Engineer: One phenylalanine stands out on this target. It sits on a helix beside a second phenylalanine, with leucines and isoleucines around it, and an antibody Fv has to cover it. The target is the histidine-containing phosphotransfer protein from the tree Rubroshorea leprosula. Here are the sequences, numbered straight along each chain.

Target: MANNREALNNRLIALISSMEQEGMVDHRLAEARDLKEIISPFFFAELIPTFSSDAFNTLRELTAALAKTDLDFHQLAELCIKIRGSTSCIGACRMADACVRLSQAIDARSKEECMSAFEILKNEYLALYEKLDKIVELERMILSHETDD

Starting Fv, VH then VL: VH: DVQLQESGPSLVKPSQTLSLTCSVTGDSVKYDSWSWIRKFPGNRLEYMGYVSYKDKTYYNPSLKSRISITRDTSKNQYYLDLNSVTTEDTATYYCANVLRNYWGQGTLVTVSA VL: DIVLTQSPATLSVTPGNSVSLSCRASQSVSVYLHWYQQKSHESPRLLIKFAALSVSGIPSRFSGSGSGTDFTLSINSVETEDFGMYFCQQLYNGIFTFGGGTKLEIK

Folding the sequences together gives this model.
């Protein structure tokens, strides 16, 4: 179908727009997609899974660190800085806000506050991941039409 | 198992054209951006440019009048032509896909009379 | 043209200690900055993508941070295999420039 690529692209743009309207991401997600025209047609399809995998692994490390009887707040701070920094590449501003709250709990050296803030962070990641997974699926479908010329 | 391999002359005379080939296996040159980068004596790196799908190119402005990057999708190769070389163009030349982190091993090209 | 300034030019460290390497851009590159390591006689090795994202096969002691004009590569507990040159590279607007590099050497 001559317009399958256009229809898929419109669906992807609408999904990104709805994520922005929800406040889940800011303008940097759409901006990042625009760079495929400058850098590589596969840029966006590479960026999104790279973020998702990096964030998932850091959350696993945070889970293990928070399961210890005596918390290593230096380790927790390093991991929190890492995951907060990773949100910038896609403009995951709501998840970034959850990282700030965890950082504050770490600074207060309160295990209860860290556990509470961490649950919020995990939930924000899961909500974001669900949308990003759909984005990657759509982007890969769009790319398959571009390569089938 | 993507591999990039540079080939071409190791010695070129001033004023000649330096021509290098990058042979790619394990991936197609048709659908991505494929770059040339060089390392000068003294360890400075310079990004020279790329060719992408639909033959879209970008060239470093410092090289724009002398450089051409092209591809042959049927051979799964892409090429560097650098015209009017001088001894300042002596460097190790790498072909690469920067985003996918694929790099050739590099080939030293010396420009000397 | 975007200029990337790396500091310090040389950084001496005892293995086991942690270090930070700086890269400053003359204008914003958002988060589109990569970090590379290059040891003698080797091709550049990508360490960090897009300011802060992990690269498969790279030890977790390497991490990146920053956005806009100021970027940092951190190496937690430097190992003897980490000595060599480190370069930042920006990818903003298709002008792919490298910094001048930082040499990490044993103290």
């Amino acid at each position: 179908m001559a317009n399958n690529r256009e229809a898929l692209n419109n669906r992807l743009i609408a999904l990104i727009s709805s994520m922005e309207q929800e406040g889940m991401v800011d303008h940097r997600l759409a901006e990042a997609r625009d760079l495929k025209e400058i850098i590589s047609p596969f840029f966006f399809a590479e960026l999104i899974p790279t973020f998702s995998s990096d964030a998932f692994n850091t959350l696993r490390e945070l889970t293990a660190a928070l399961a210890k009887t005596d918390l290593d707040f230096h380790q927790l701070a390093e991991l929190c800085i890492k995951i907060r920094g990773s949100t910038s590449c896609i403009g995951a501003c709501r998840m970034a806000d959850a990282c700030v709250r965890l950082s504050q709990a770490i600074d207060a050296r309160s295990k209860e506050e860290c556990m509470s803030a961490f649950e919020i962070l995990k939930n924000e990641y899961l909500a974001l991941y669900e949308k990003l997974d759909k984005i990657v699926e759509l982007e890969r479908m769009i790319l398959s039409h571009e390569t089938d010329d | 198992d993507v591999q990039l391999q540079e080939s071409g002359p190791s010695l070129v005379k001033p004023s000649q054209t330096l021509s290098l080939t990058c042979s790619v296996t394990g991936d197609s040159v048709k659908y991505d951006s494929w770059s040339w980068i060089r390392k000068f004596p003294g360890n400075r790196l310079e990004y020279m440019g790329y060719v992408s799908y639909k033959d879209k190119t970008y060239y470093n402005p410092s090289l724009k009048s002398r450089i051409s990057i092209t591809r042959d999708t049927s051979k799964n190769q892409y090429y560097l032509d650098l015209n009017s070389v001088t001894t300042e163009d002596t460097a190790t030349y790498y072909c690469a896909n920067v985003l996918r982190n694929y790099w050739g091993q590099g080939t030293l090209v010396t420009v000397s009379a | 043209d975007i200029v990337l300034t790396q500091s310090p030019a040389t950084l001496s460290v005892t293995p086991g200690n942690s270090v930070s390497l700086s890269c400053r851009a003359s204008q914003s590159v958002s988060v589109y900055l990569h970090w590379y390591q290059q040891k003698s006689h080797e091709s550049p090795r990508l360490l960090i993508k897009f300011a802060a994202l992990s690269v498969s096969g790279i030890p977790s002691r390497f991490s990146g941070s920053g956005s806009g004009t100021d970027f940092t590569l951190s190496i937690n507990s430097v190992e003897t295999e980490d000595f060599g040159m480190y370069f930042c590279q920006q990818l903003y607007n298709g002008i792919f420039t490298f910094g001048g590099g930082t040499k990490l050497e044993i103290k």

What does the starting design do there?

Analyst: First, a caution: the structures and the outcomes here are all model predictions, plausible but untested. The phenylalanine is target F43, and three binder side chains meet it: VH L99, VL Y32 and VL F50. Next to that greasy patch, VH Y31 and D32 touch target F42, and VH Y53 rests on target P41. The side chains of VH S33 and Y50 hydrogen-bond to the target's backbone at I39 and I38. On the other flank, VL L53 fills a pocket formed by target T50, F51, S86 and C89, VL S54 hydrogen-bonds to target D54, and VL K49 forms a salt bridge with target E46. This is the current lead until a variant beats it.

Engineer: Start with VH K30T + VH S52T + VL Y32L. What does that variant do?

Analyst: Predicted affinity falls sharply, so the current lead stays. VH K30 and S52 only graze target T147 and P41, whereas VL Y32 lies against target L35 and F43. Leucine is smaller and has no aromatic ring, so it probably covers those two residues less well. The variant has no reliable modelled pose, though, and three mutations arrive together, so the blame can't be fixed on one.

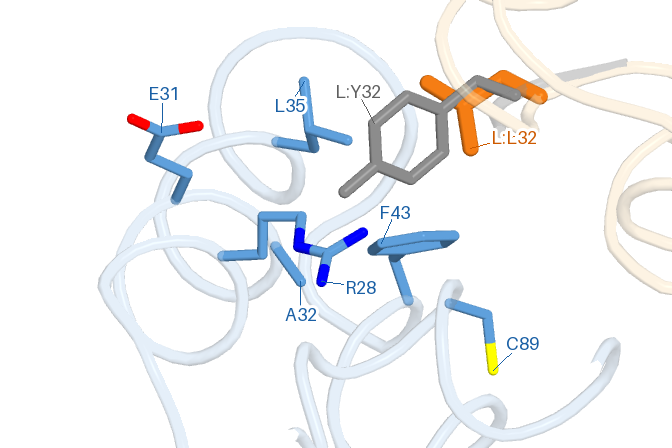
Close-up of VL Y32L, with the old side chain in gray, the new one in orange and target residues, including L35 and F43, in blue. Each close-up shows one of several predicted models, with close polar atoms joined by dashes; a bond that most other predictions lack is treated as absent in the text.

Engineer: Next, a single mutation in CDR-L2: VL L53T.

Analyst: This one underperforms the current lead in silico, and it isn't carried forward. Leucine sits among target T50, F51, S86 and C89. Threonine is shorter and more polar, so it likely fills that pocket less completely. With only one mutation, the predicted loss belongs to this position.

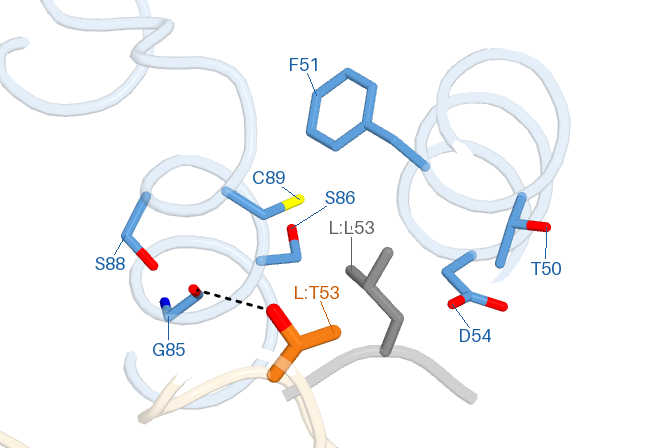
Close-up of VL L53T beside target T50, F51, S86 and C89.

Engineer: Now VH S52K + VH L99N + VL Y32E, still on the starting design.

Analyst: The modelled interface deteriorates badly, and the lead is unchanged. VH L99 touches target I39 and F43, and VL Y32 touches target L35 and F43. Asparagine and glutamate probably suit that greasy surface poorly, being polar and charged. VH S52 has little contact to lose, but the model can't place the variant well enough to separate the three effects.

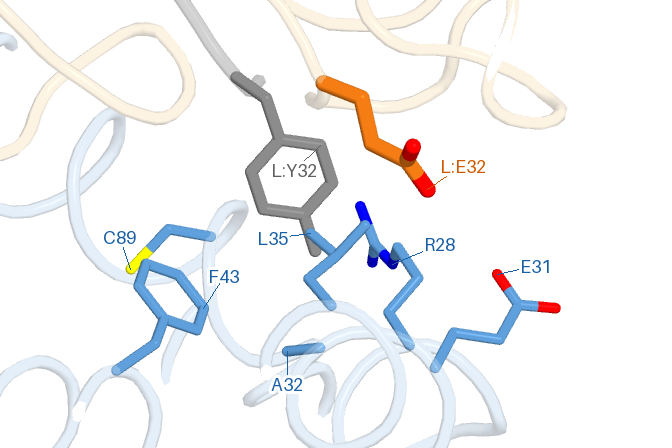
Close-up of VL Y32E near target L35 and F43.

Engineer: What about VH S33L + VL V31T + VL L91V?

Analyst: Predicted affinity decreases, and the lead holds. The side chain of VH S33 hydrogen-bonds to the backbone of target I39. Leucine has no hydroxyl and can't make that bond, which is one likely cost. The other two mutations are milder: VL V31 lies on target S88 and C89, and VL L91 on target I39. Their shares remain unknown.

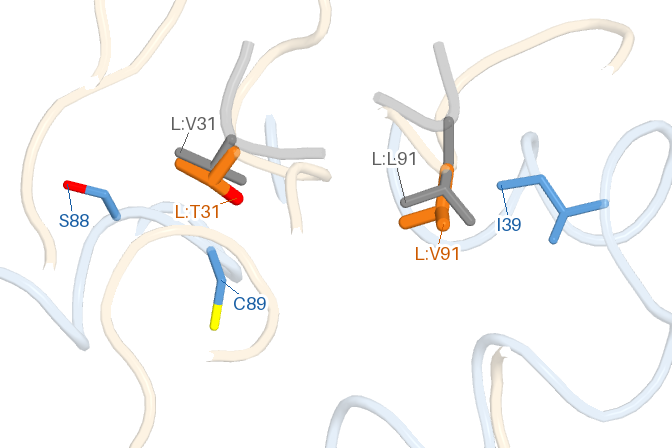
Close-up of VL V31T and VL L91V, with target I39, S88 and C89.

Engineer: Then three changes on the VH side: Y31E + D32R + Y53L.

Analyst: That variant also underperforms in silico, so nothing changes in the lead. Y31 lies on target F42 and T147, D32 hydrogen-bonds to target S40 while touching F42, and Y53 covers target P41. Two of the mutations remove an aromatic ring, which probably weakens the cover over F42 and P41. D32R also reverses a charge, and the three can't be told apart.

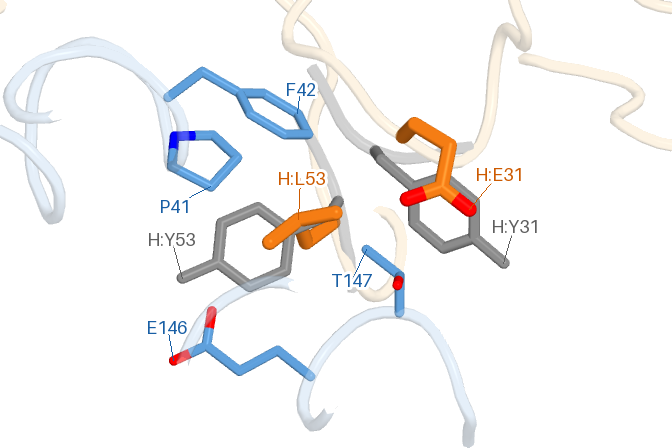
Close-up of VH Y31E and VH Y53L, the variant laid onto the earlier design's pose, with target P41, F42 and T147.

Engineer: VL S54A is about as small as a mutation gets. How does it fare?

Analyst: It costs predicted affinity, and serine stays. S54 bonds to target D54 twice, once through its backbone and once through its side chain. Alanine could in principle keep the backbone bond, but it has no hydroxyl for the other. Losing that second bond is the likeliest reason for the fall, and here a single mutation isolates the position.

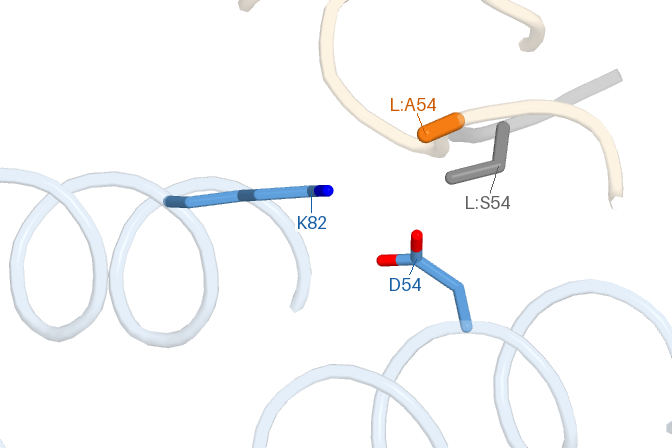
Close-up of VL S54A, with target D54 and K82.

Engineer: And VL V31I, which adds just one carbon?

Analyst: Predicted affinity drops steeply, and the variant is set aside. Valine rests against target S88 and C89 in CDR-L1. Isoleucine is equally greasy, so polarity isn't the issue; the extra bulk may simply not fit. That is a guess from size alone, because the model gives no dependable pose that would show a clash.

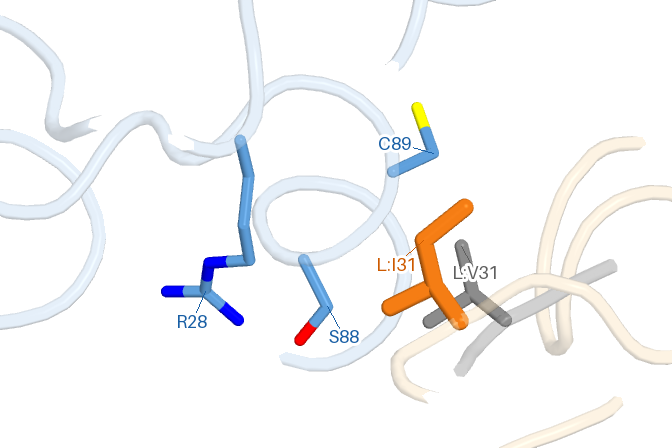
Close-up of VL V31I, with target R28, S88 and C89.

Engineer: Try VH L99D + VL K49N + VL S54H.

Analyst: The modelled interface deteriorates by a wide margin, leaving the starting design in front. All three original residues have clear jobs: VH L99 on target I39 and F43, VL K49 in a salt bridge with target E46, and VL S54 hydrogen-bonded to target D54. Aspartate puts a charge against greasy residues, while asparagine gives up the charge that pairs with E46. Either could plausibly hurt, but the combination doesn't say which matters more.

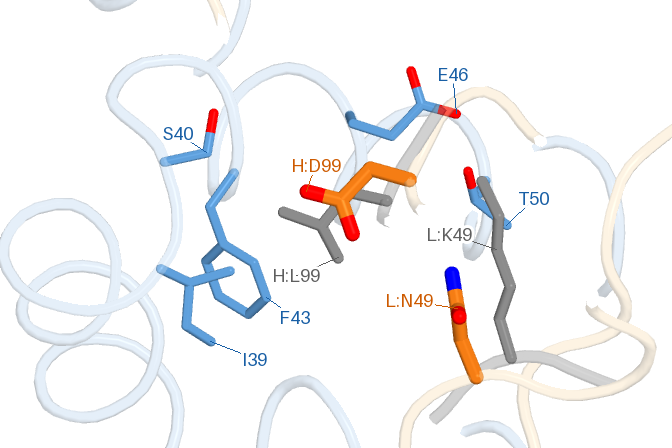
Close-up of VH L99D and VL K49N, the variant laid onto the earlier design's pose, with target I39, F43 and E46.

Engineer: Next is VH D32L + VL F50P + VL F96W.

Analyst: It falls far short of the lead in silico and is dropped. VH D32 loses a side chain that hydrogen-bonds to target S40. VL F50 lies across target F43 and L47, and proline, smaller and without an aromatic ring, likely covers them poorly. VL F96 touches target I39, and tryptophan is larger still. Which mutation dominates is unresolved.

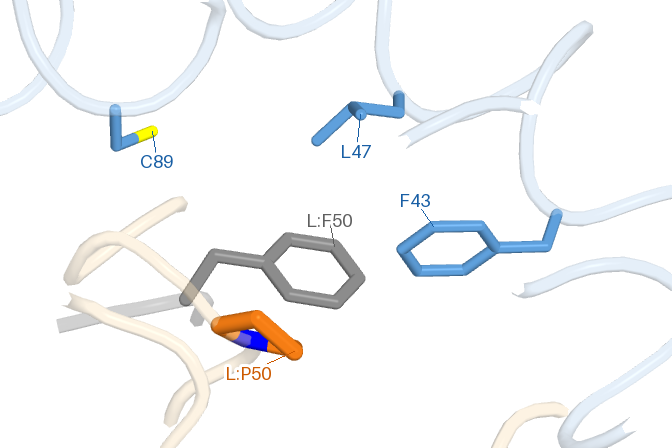
Close-up of VL F50P, with target F43, L47 and C89.

Engineer: Back to CDR-H2 with a single mutation, VH Y50I.

Analyst: Predicted affinity rises, and this variant becomes the current lead. Tyrosine's side-chain hydrogen bond to the backbone of target I38 goes, and isoleucine rests on I38 instead, greasy against greasy. The whole pose shifts too. VH S33 now also bonds to the I38 backbone and touches I39, and VH Y53 reaches target S40, while VH D32 leaves F42 and VL F96 leaves I39. The gain probably reflects this broader resettling around I38, not one contact.

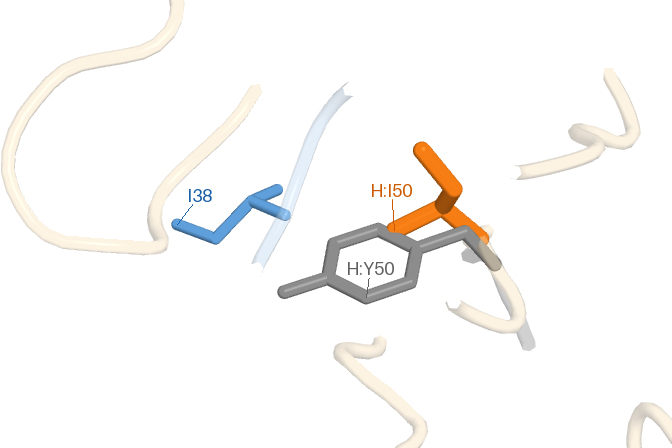
Close-up of VH Y50I at target I38, with the old binder laid onto the new pose.

Engineer: On that new lead, what does VH S33V + VL L53W + VL G94E do?

Analyst: It performs much worse in silico, so the lead with I50 stands. The side chain of VH S33 now bonds to the backbone of both I38 and I39 on the target, and valine has no hydroxyl to do so. VL L53W also puts a far bulkier side chain into the pocket by target T50 and C89. VL G94 only skims I38. The lost hydroxyl is a reasonable suspect, not a proven one.

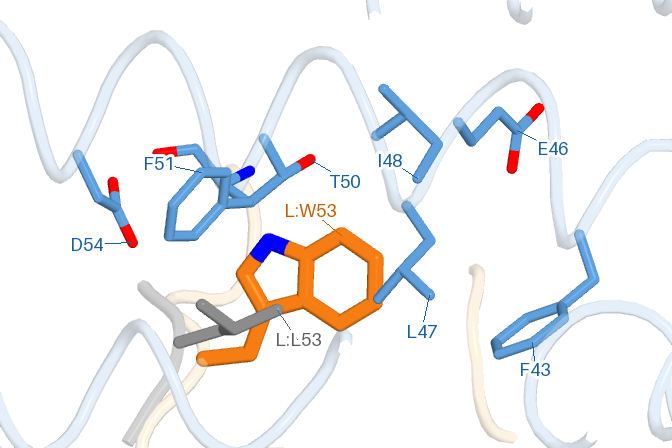
Close-up of VL L53W, the variant laid onto the earlier design's pose, with target T50, F51 and D54.

Engineer: Then VL S30D + VL L91M + VL G94K?

Analyst: The modelled interface improves, and all three mutations are carried forward. Aspartate at VL 30, where serine had hardly any contact, forms a salt bridge with target R28, although target E31 is close by with the same negative charge. Methionine at VL 91 keeps its place on target I39, and lysine at VL 94 now lies along I38. The new charge pairing likely helps, but the three gains can't be divided up.

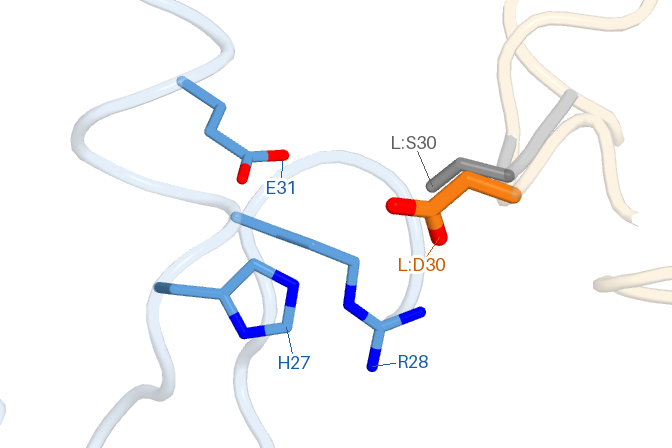
Close-up of VL S30D, with target R28 and E31.

Engineer: Now VH S52V alone, on top of that.

Analyst: Predicted affinity falls, so serine stays for now. Valine does gain a contact, resting on target I38 where serine merely brushed E37 and I38. Elsewhere the interface loses more: VH S33 gives up its side-chain bond to the I38 backbone and a backbone-to-backbone bond with I39, and VH Y53 leaves target S40. Those lost hydrogen bonds probably outweigh the added greasy contact.

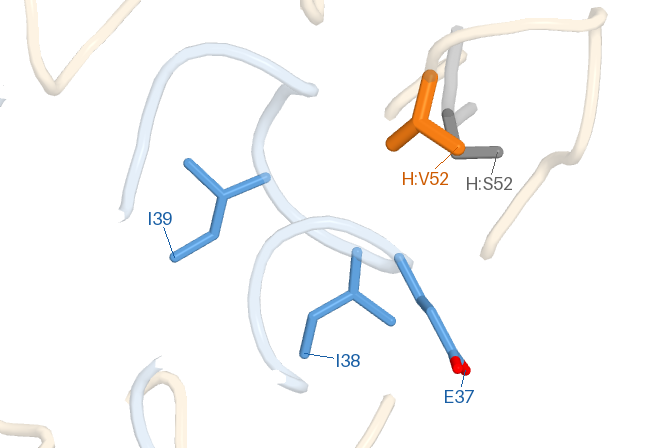
Close-up of VH S52V, with target E37, I38 and I39.

Engineer: What happens with VH Y53H + VL L53F + VL S54L?

Analyst: A large predicted loss, and the lead is kept. VH Y53 covers target K36, E37, S40 and P41 in this pose, VL L53 sits by target T50, S86 and C89, and VL S54 holds target D54. Leucine at VL 54 can't supply the side-chain hydrogen bond, a likely part of the cost. The other two mutations may contribute, and nothing here separates them.

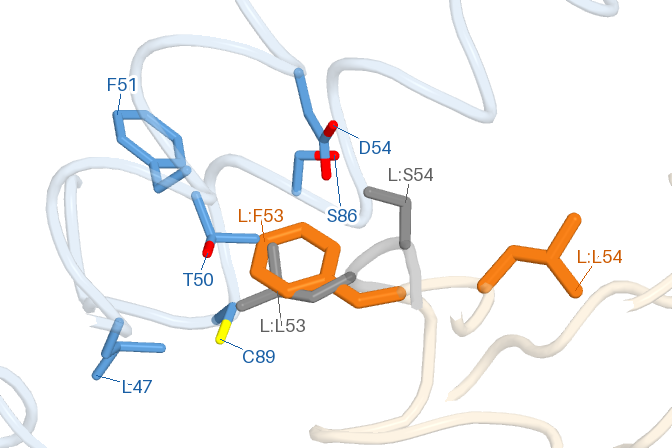
Close-up of VL L53F and VL S54L, with target T50, D54, S86 and C89.

Engineer: Swap that CDR-L2 leucine for something small and polar: VL L53S.

Analyst: Predicted affinity drops heavily, and leucine remains. This time the variant's contacts are readable. Serine gains a hydrogen bond to target D54 but leaves T50, S86 and C89 uncovered. On the VH side, L99 reaches F43, R100 reaches F42 and D32 bonds to S40, while S33 loses its backbone bond with I39 and Y53 leaves S40. The likely lesson is that one extra polar bond doesn't pay for an emptied greasy pocket.

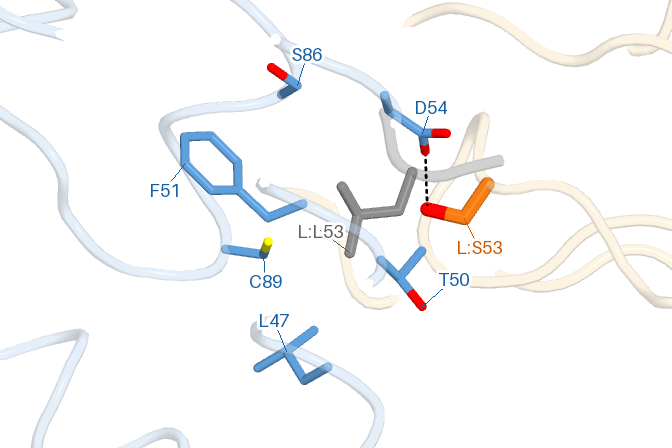
Close-up of VL L53S, with target T50, D54, S86 and C89.

Engineer: Next, VH K30T + VH I50Y + VH S52T, which puts tyrosine back at VH 50.

Analyst: This variant outperforms the lead in silico and replaces it. Threonine at VH 52 now rests on target I38, while the restored tyrosine only skims it. VH 30 has no lasting target contact before or after. Threonine's extra methyl group may help at I38, but no variant tests it alone. Nor does this contradict the earlier gain from Y50I, since the surroundings have changed.

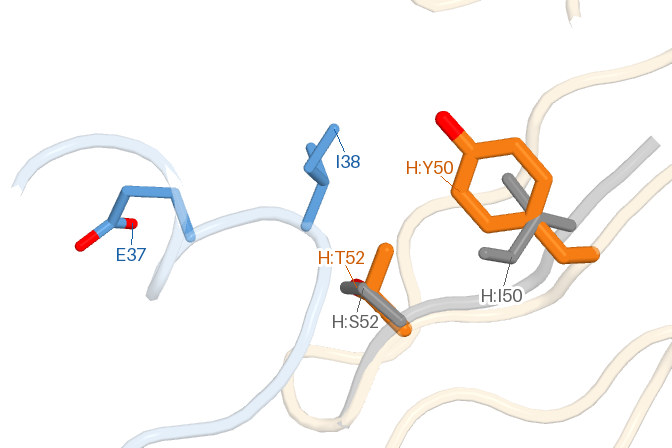
Close-up of VH S52T and VH I50Y, with target E37 and I38.

Engineer: If that tyrosine only skims I38, does VH Y50G matter?

Analyst: It does: predicted affinity falls a long way, and tyrosine stays. The contacts alone don't explain so large a loss. Glycine removes the whole side chain and makes the backbone more flexible, so tyrosine may be supporting the loop as much as touching the target.

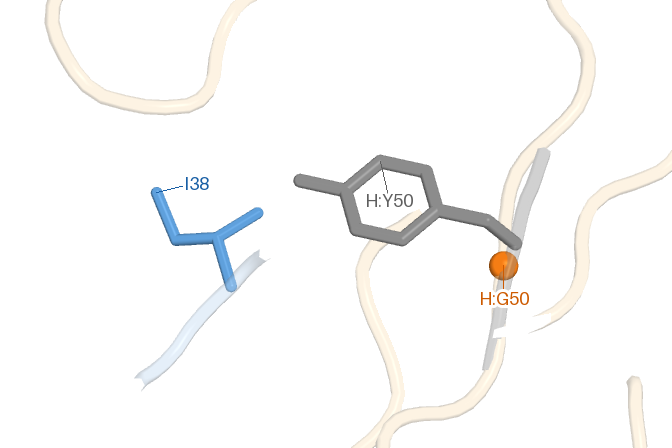
Close-up of VH Y50G at target I38.

Engineer: So which design finishes as the overall best?

Analyst: The one with T30, Y50 and T52 in VH and D30, M91 and K94 in VL. VH 50 is back to its original tyrosine, so five residues differ from the start. Its predicted affinity is far higher than the starting design's, and its modelled pose is confident.

Final Fv, VH then VL: VH: DVQLQESGPSLVKPSQTLSLTCSVTGDSVTYDSWSWIRKFPGNRLEYMGYVTYKDKTYYNPSLKSRISITRDTSKNQYYLDLNSVTTEDTATYYCANVLRNYWGQGTLVTVSA VL: DIVLTQSPATLSVTPGNSVSLSCRASQSVDVYLHWYQQKSHESPRLLIKFAALSVSGIPSRFSGSGSGTDFTLSINSVETEDFGMYFCQQMYNKIFTFGGGTKLEIK

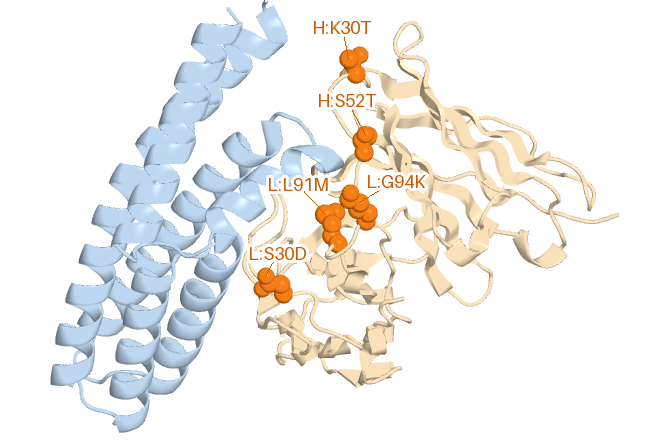
The whole final complex, target in pale blue and binder in pale orange, with the side chains that differ from the start as orange spheres.

Engineer: What, then, does this target want from a binder?

Analyst: The predictions favor a greasy, partly aromatic centre with precise polar contacts around it. VL 53 wants leucine: threonine and serine each lose on their own, and phenylalanine and tryptophan lose in combinations. VL 54 wants serine for target D54, as alanine alone shows. VL 31 wants valine, with isoleucine strongly disfavored.

At VH 33, a small side chain with a hydroxyl suits the I38 and I39 backbone; leucine and valine both fail, though only in company. The same doubt applies to keeping VL Y32 and F50 and VH L99 around L35, I39 and F43, and VH Y31 and Y53 over F42 and P41. Polar or charged replacements at VH 99 look especially risky.

VH 50 accepts tyrosine or isoleucine, depending on its surroundings, but not glycine. Threonine at VH 52 and aspartate, methionine and lysine at VL 30, 91 and 94 come from winning combinations, so their separate worth is open. Charge seems most useful at the rim, where VL D30 meets R28, VH K54 meets E37 and VH R100 meets E46, though the last two are never mutated. Above all, a new contact is a poor bargain if it empties the VL 53 pocket or disturbs the hydrogen bonds of VH S33.